# A nanobody on a helical face of a DinB family protein from *Flavobacterium*

## The starting interface

The target was a DinB family protein from *Flavobacterium*; the sequence may cover only one domain of it.

Target sequence: MNRQGAVGALLDIYEQTISDLKNVIKDISDNDLTKILDKKTTNEDCRSIQTILTHVVSSGYSYAISIHNYKENNVERPEKILRLTIAEYLNDLTDVFAFTENVFKEIKDDELEQPVNSLKMQTSWGQCYDIEQITEHAIVHILRHKRQIERMKRDKL

The starting binder was a nanobody, a single antibody domain that reads its target mainly through three loops, CDR1 to CDR3.

Starting binder sequence: QVQLVETGGGLVQAGGSLRLSCAASGNIDDFYRMGWYRQAPGKQRELVAAIFSRDDENYADSVQGRFTISRDNAKNAVYLQMNSLTPEDTAVYFCNARDFAYRYLVVIEDYWGQGTQVTVSS

In silico complex, binder last:
């Protein structure tokens, strides 16, 4: 279903990106989910498909909550959860998109861009984002980790 | 305050069927996801099945093809049809509903029923 406007276009792309990741992981066994596949990485979030998926879900909530808190009262991110099954991660990915969609119900197309840097969201990693920029970042973040999981499936499973 | 009440549990022989029902005191259309979880003695609660507001369904591998989740908005209820039961399906089954909450700095709010026992004898 195609949503309307610039917000709708971002959400349609985001939803498709979530769906593409779900399709990549749906045939991974629960046993393979927890295997440590990259023992040499310094990034704890990238050692297994399990830790990558927890990181993707947690980051998705962080991006949506940043948008919400920019406009509204402060809301805290849910605690990270390591799941033991792929089915739980399929739920988590659907859940984080549903939450993101709900945050965007209050956002109009003309609120996506903020031309004044001092009024943008300040991130802990040194970037200043408006709503459009953080949403684009969220989408690319999923795509990067989908690519990473695809490589793990091809090369190490 | 949302209340969820499970019914339909009981004792059944392996190979048999049961249908669990979850009645809600609130409007189930307000929840973006409802589902069934189960907990066997000494084990963690695990996902069995979920149904989303857009009628997408998701199942644990161990029940795929044997269990079916469904929703009836007119009756304000969610069902779990369980076929081809085995002793490994023995557990307390909990109904769950999930919505968004902003009141307590919590992103997502879960509601749980009290559970219904399913026992599958060999």
């Amino acid at each position: 279903m195609n949503r309307q406007g610039a917000v709708g276009a971002l959400l349609d792309i985001y939803e498709q990106t979530i769906s593409d990741l779900k399709n990549v992981i749906k045939d991974i066994s629960d046993n393979d989910l927890t295997k440590i596949l990259d023992k040499k990485t310094t990034n704890e979030d990238c050692r297994s498909i399990q830790t990558i998926l927890t990181h993707v879900v947690s980051s998705g909530y962080s991006y949506a909550i940043s948008i919400h808190n920019y406009k509204e009262n402060n809301v805290e991110r849910p605690e990270k959860i390591l799941r033991l099954t792929i089915a739980e991660y399929l739920n988590d990915l659907t859940d984080v998109f549903a939450f993101t969609e709900n945050v965007f119900k209050e956002i109009k197309d003309d609120e996506l861009e903020q031309p004044v840097n001092s009024l943008k969201m300040q991130t802990s990693w040194g970037q200043c984002y408006d709503i459009e920029q953080i949403t684009e970042h969220a989408i690319v973040h999923i795509l990067r980790h989908k690519r990473q999981i695809e490589r793990m499936k091809r090369d190490k499973l | 305050q949302v209340q969820l009440v499970e019914t339909g549990g009981g004792l059944v022989q392996a190979g048999g069927s049961l249908r669990l029902s979850c009645a809600a005191s609130g409007n189930i259309d307000d929840f973006y996801r409802m589902g069934w979880y189960r907990q066997a003695p000494g084990k963690q609660r695990e996902l069995v099945a979920a149904i989303f507001s857009r009628d997408d369904e998701n199942y644990a591998d161990s029940v795929q093809g044997r269990f079916t989740i469904s929703r009836d908005n007119a009756k304000n209820a969610v069902y779990l049809q369980m076929n081809s039961l085995t002793p490994e399906d023995t557990a307390v089954y909990f109904c769950n509903a999930r919505d968004f909450a902003y009141r307590y700095l919590v992103v997502i709010e879960d509601y749980w029923g009290q559970g219904t026992q399913v026992t599958v004898s060999s």

Residues are numbered sequentially along each chain. Every structure here was modelled, and each verdict came from a computed interface score, not from a measured affinity.

The nanobody sat mostly on target helices. At the centre, its Arg33 (CDR1) and Arg98 (CDR3) both formed salt bridges with the target's Asp95, and its Tyr32 hydrogen-bonded to the same residue. In CDR2, binder Phe52 lay against target Asn91 and Thr94, while binder Arg54 paired with target Glu15 and Glu101, though near the like-charged Arg3. In CDR3, binder Phe100 and Tyr102 lined target Phe99 and Asn102, Leu105 met Asn74 and Glu76, Val107 filled a nonpolar patch including Val75 and Pro78, and Ile108 touched Tyr61.

Each mutant below was compared with the reference, the best design up to that point.

## Around target Asp95: CDR1 and CDR3

The first mutant carried R33T + F100L + V106L + I108M. It was far inferior by the score, and the reference stayed. Arg33 had held target Asp95 through a salt bridge, Phe100 had covered Ala98, Phe99 and Asn102, and Ile108 had met Tyr61; Val106 had made only slight contact with Val75. The model gave no reliable placement for the mutant, so its new contacts cannot be read. Threonine has no charge to offer Asp95, a plausible contributor, but four mutations changed together.

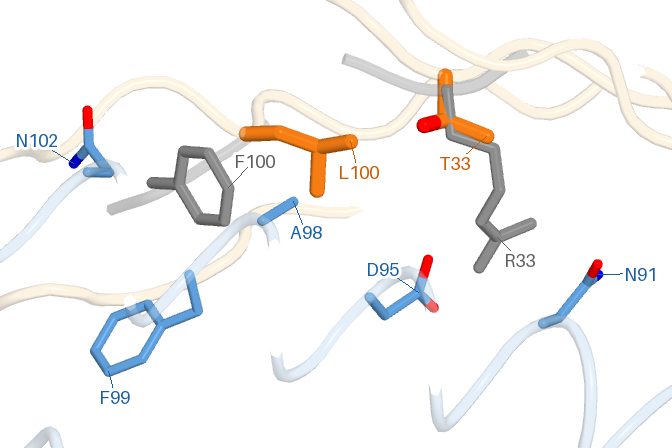
R33T and F100L near target Asp95, Ala98, Phe99 and Asn102, laid onto the earlier pose, with old side chains gray, new ones orange and target residues blue. The close-ups each come from a single predicted structure, whose polar contacts are dashed; the text goes by what most predictions agree on, which may be fewer bonds.

The next mutant, R98K, tested one position alone. It was expected to reduce affinity greatly, so the reference was kept. Arg98 had formed a salt bridge with target Asp95; with lysine, no dependable pose emerged. Lysine is also positively charged, so charge alone was probably not enough here, and arginine's larger, flatter charged group may have mattered.

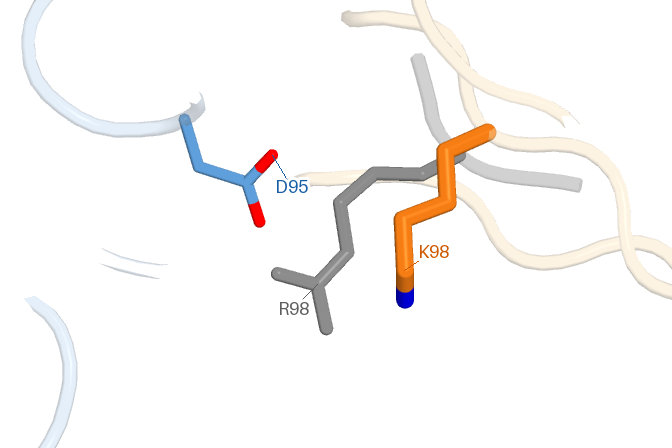
R98K in CDR3, facing target Asp95.

R33W + V106F came next. This mutant was far inferior by the score and was not carried forward. Tryptophan is large and aromatic but cannot replace arginine's positive charge beside target Asp95, which may have hurt. Phe106 enlarged a side chain that had only grazed target Val75. The binding pose was again uncertain, and the two effects cannot be separated.

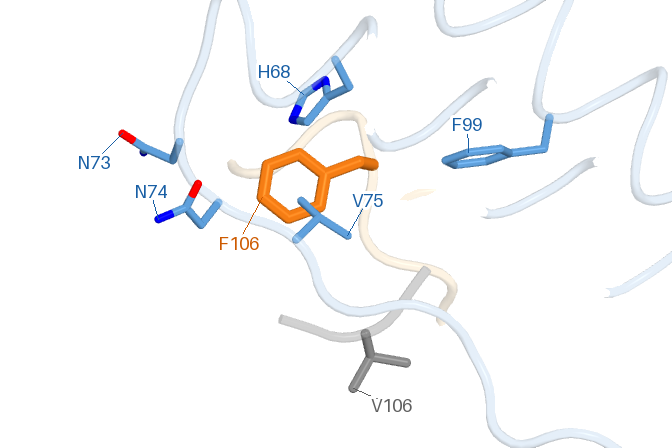
V106F near target His68, Asn74, Val75 and Phe99, laid onto the earlier pose.

In R33E + A50G, the charge at position 33 was reversed and a small CDR2 side chain was removed. Predicted affinity fell sharply, and the reference did not change. Glutamate would place a negative charge near the negative Asp95 of the target, so repulsion is a reasonable inference. Ala50 had made only marginal contact with target Asn91. No trustworthy pose was available to show what replaced either contact.

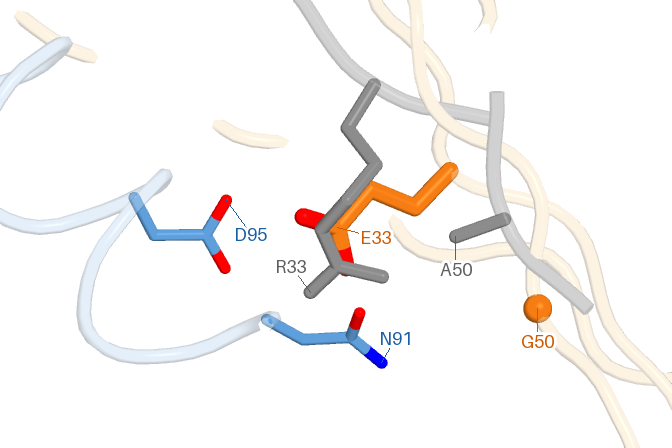
R33E and A50G beside target Asn91 and Asp95.

R33S changed position 33 alone. It too was far inferior by the score, leaving the reference in place. Serine is small and uncharged, so it could not rebuild the salt bridge to target Asp95. That loss is the likeliest reason for the result, although the mutant's own contacts could not be resolved.

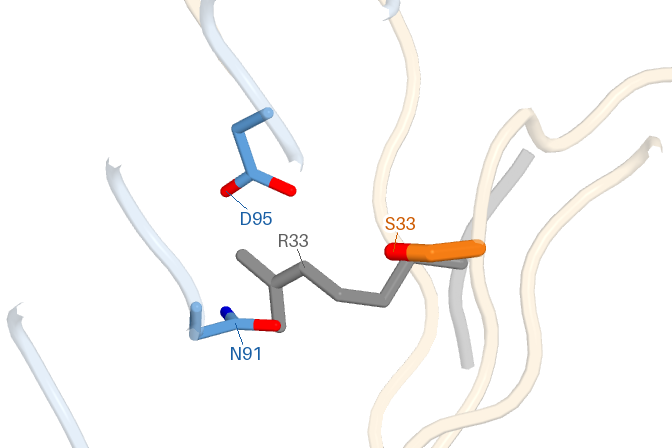
R33S in CDR1, beside target Asn91 and Asp95.

Y32L altered the neighbouring CDR1 residue. It was expected to enhance affinity and became the new reference. Tyr32 had hydrogen-bonded to target Asp95 and lain against Asp95 and Ala98; Leu32 kept only the contact with Asp95. Elsewhere, binder Arg33 now touched target Asn91, and binder Asn58 touched Ala87. The hydrogen bond was evidently dispensable in the model, perhaps because a nonpolar side chain suits this spot.

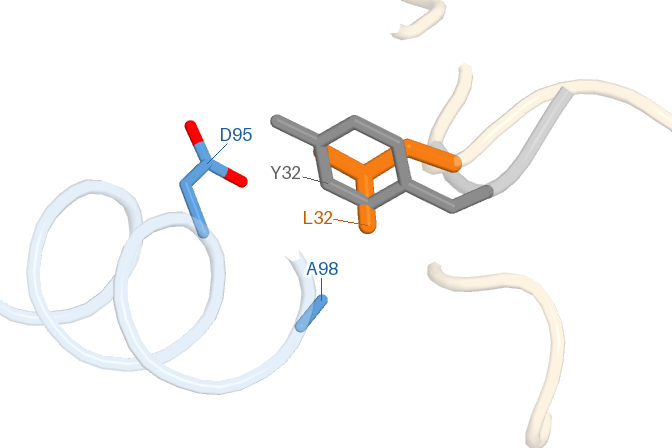
Y32L in CDR1, near target Asp95 and Ala98.

## CDR2 and the tip of CDR3

F52Q + R54H + Y102T + L105H made four side chains smaller, more polar or less reliably charged. The mutant was far inferior by the score, and the Y32L design remained the reference. The whole pose shifted. Gln52 kept Thr94 of the target but lost Asn91; His54 lost the salt bridges to Glu15 and Glu101; Thr102 lost His68, Phe99 and Asn102. His105 gave up Glu76, though its backbone hydrogen-bonded to target Asn102. The broad loss of contacts fits the result, but no single mutation can be blamed.

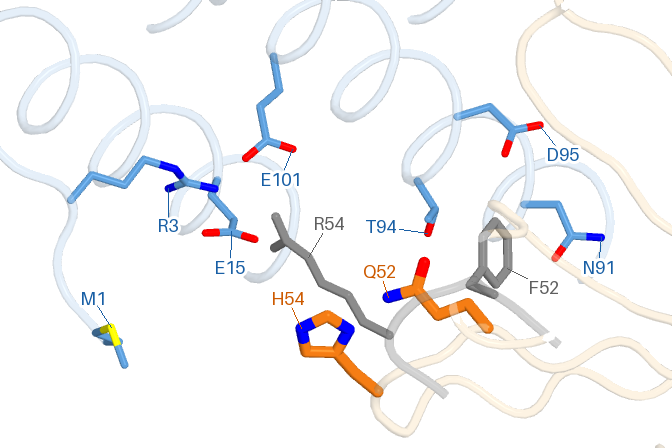
F52Q and R54H near target Arg3, Glu15, Asn91, Thr94 and Glu101.

D56E + I108F followed. This pair was superior by the score and became the reference. Asp56 had made no steady contact, whereas Glu56 formed a salt bridge with target Lys22. Ile108 had met only Tyr61; Phe108 met Tyr61, Asp95 and Phe99. Some contacts from binder Arg33 and Asn58 disappeared. Glutamate's longer reach and phenylalanine's larger surface offer a plausible explanation, with the credit shared between them.

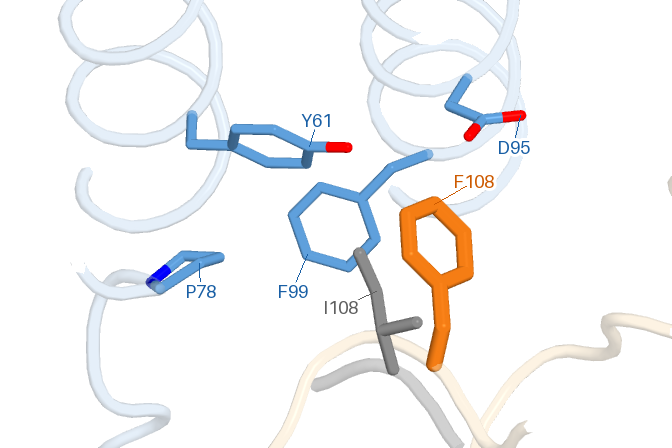
I108F in CDR3, near target Tyr61, Pro78, Asp95 and Phe99.

V107P was then tried alone. Its predicted affinity was essentially unchanged, so the reference stayed. Val107 had touched target Tyr61, Pro78 and Phe99; Pro107 kept all three and added Val75, while binder Phe100 lost its contact with Phe99. Both side chains are compact and nonpolar, which may be why the patch accepted either.

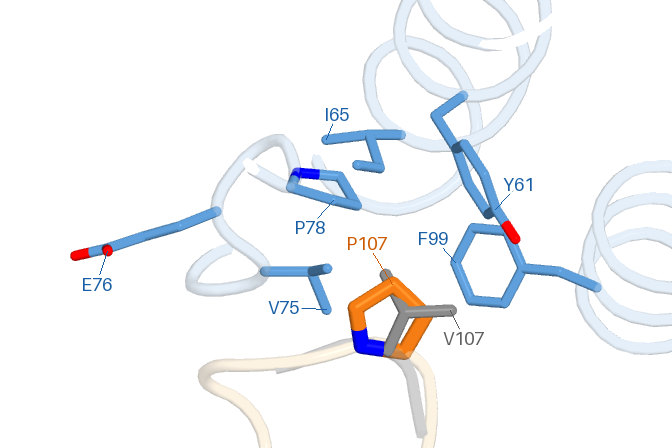
V107P in CDR3, near target Tyr61, Val75, Pro78 and Phe99.

F52Y + E56P returned to CDR2. By the score this mutant roughly matched the reference, which was retained. Tyr52 kept target Asn91 and Thr94 and added hydrogen bonds to Asn91, including its backbone, and to Asp95. Pro56 lost the salt bridge to target Lys22, but the binder's Asp55 formed one instead. That substitution may have helped balance the change.

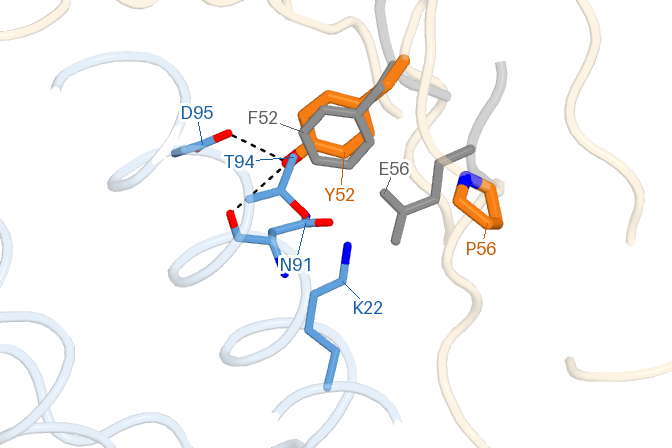
F52Y and E56P near target Lys22, Asn91, Thr94 and Asp95.

## CDR1 revisited

R33I placed a nonpolar side chain opposite target Asp95. It was expected to reduce affinity greatly, and the reference was unchanged. Isoleucine has bulk but no charge, so it could not restore Arg33's salt bridge, the probable weakness. Its pose was too uncertain to reveal any substitute contacts.

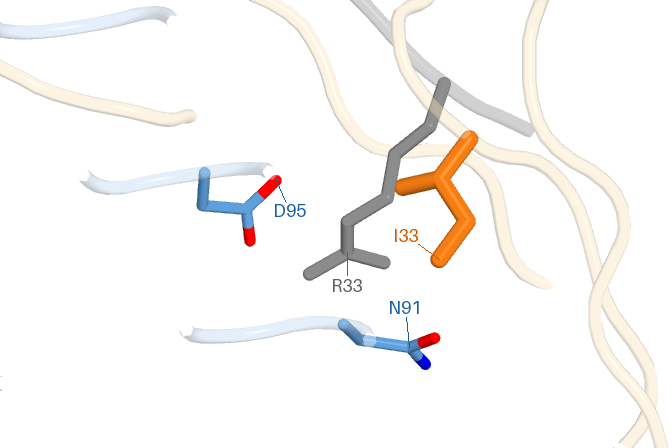
R33I in CDR1, beside target Asn91 and Asp95.

L32F, at the adjacent position, left predicted affinity about level and was not adopted. Leu32 had touched target Ala98; Phe32 touched both Ala98 and Asp95, and binder Asn58 regained contacts with Ala87. The extra contacts brought no clear gain. Leucine and phenylalanine are both nonpolar, which may explain why either was tolerated.

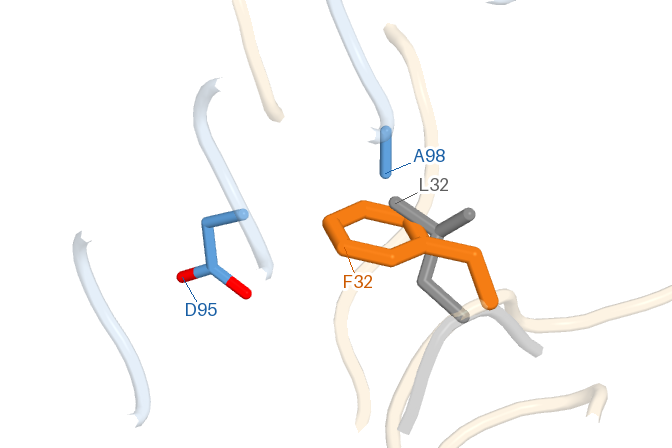
L32F in CDR1, near target Asp95 and Ala98.

## The length of CDR3

F100I + A101N + V106R + V107P changed four CDR3 positions. The mutant was superior by the score and became the reference. Ile100 kept target Ala98 and Asn102 but lost Phe99, while Pro107 again added Val75. Neither Asn101 nor Arg106 made steady contact with the target. Since V107P alone had been neutral, proline by itself does not account for the gain; the contacts leave its source unclear.

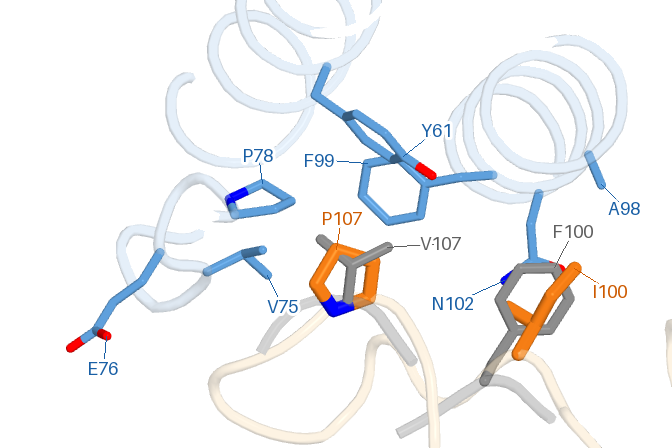
F100I and V107P near target Tyr61, Val75, Pro78, Ala98 and Asn102.

D99R + R106P was inferior by the score, so the reference held. Arg99, like Asp99 before it, made no steady contact. Pro106 gained target Pro78, but binder Leu32 lost Asp95 and Ala98, and Glu56 lost its hydrogen bond to Thr94. Those losses may have outweighed the new contact; the two mutations cannot be judged separately.

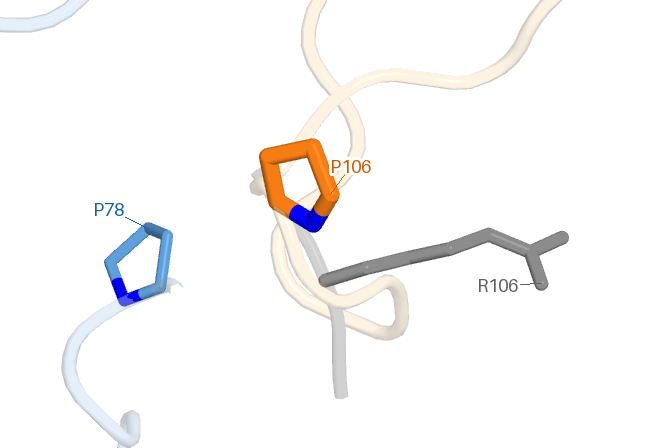
R106P near target Pro78, with the old binder laid onto the new pose.

E56H + R98E + L105S + P107Y was far inferior by the score and was set aside. In the reference, Glu56 had bound target Lys22, Arg98 had bound Asp95, Leu105 had lain against Asn74 and paired backbone to backbone with Glu76, and Pro107 had filled the nonpolar patch. No reliable mutant pose emerged. Glu98 would put like charges near each other at Asp95, a likely problem, though not an isolated one.

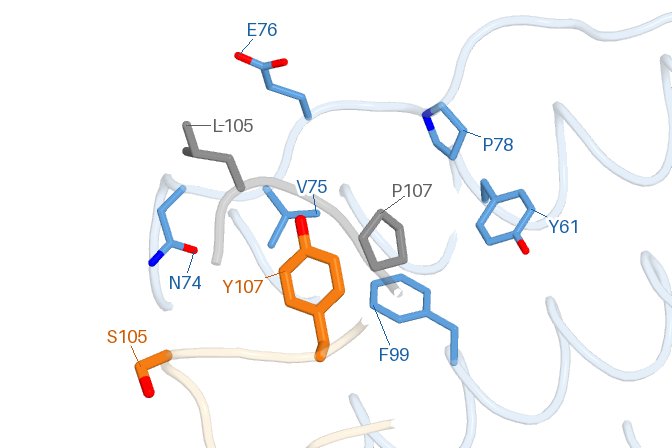
L105S and P107Y near target Tyr61, Asn74, Val75, Glu76 and Pro78, laid onto the earlier pose.

## The complete interface

The best design overall was therefore the reference carrying Y32L, D56E, I108F, F100I, A101N, V106R and V107P. Its predicted affinity was far better than that of the start. Whether it binds in reality is unknown.

Final binder sequence: QVQLVETGGGLVQAGGSLRLSCAASGNIDDFLRMGWYRQAPGKQRELVAAIFSRDEENYADSVQGRFTISRDNAKNAVYLQMNSLTPEDTAVYFCNARDINYRYLRPFEDYWGQGTQVTVSS

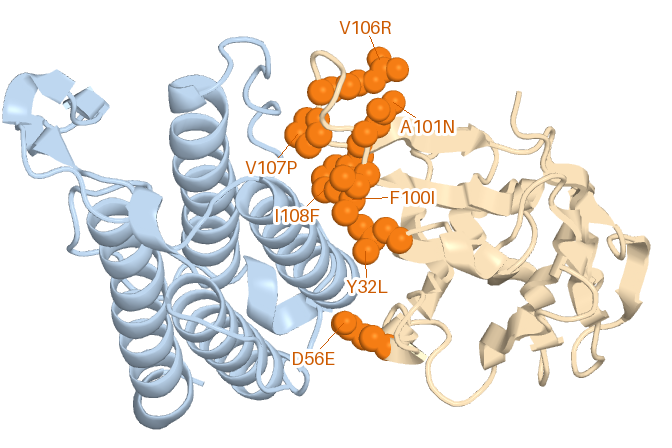
The whole final complex, with the target pale blue, the binder pale orange and the side chains that differ from the start shown as orange spheres.

## What this target wants from a binder

The predictions favor arginine at binder positions 33 and 98, both facing target Asp95. At 33, serine and isoleucine each failed alone, and threonine, tryptophan and glutamate failed in combinations. At 98, even lysine was much worse.

Position 32 favored a nonpolar side chain: leucine improved on tyrosine, and phenylalanine matched leucine. At 52, an aromatic residue against target Asn91 and Thr94 looked suitable, while glutamine appeared only in a failed combination. Glutamate at 56 could reach target Lys22, although its benefit was never separated from that of Phe108.

For CDR3, the predictions favor nonpolar side chains at 107 and 108, against the patch around target Tyr61, Val75, Pro78 and Phe99. Valine and proline were interchangeable at 107. Isoleucine at 100 belonged to an improved combination, but its own effect is unknown. Keeping Tyr102 and Leu105 is prudent, since their replacements appeared only in combinations that did much worse.

Above all, avoid removing or reversing the positive charges facing target Asp95, and be wary of polar replacements across several contact positions at once.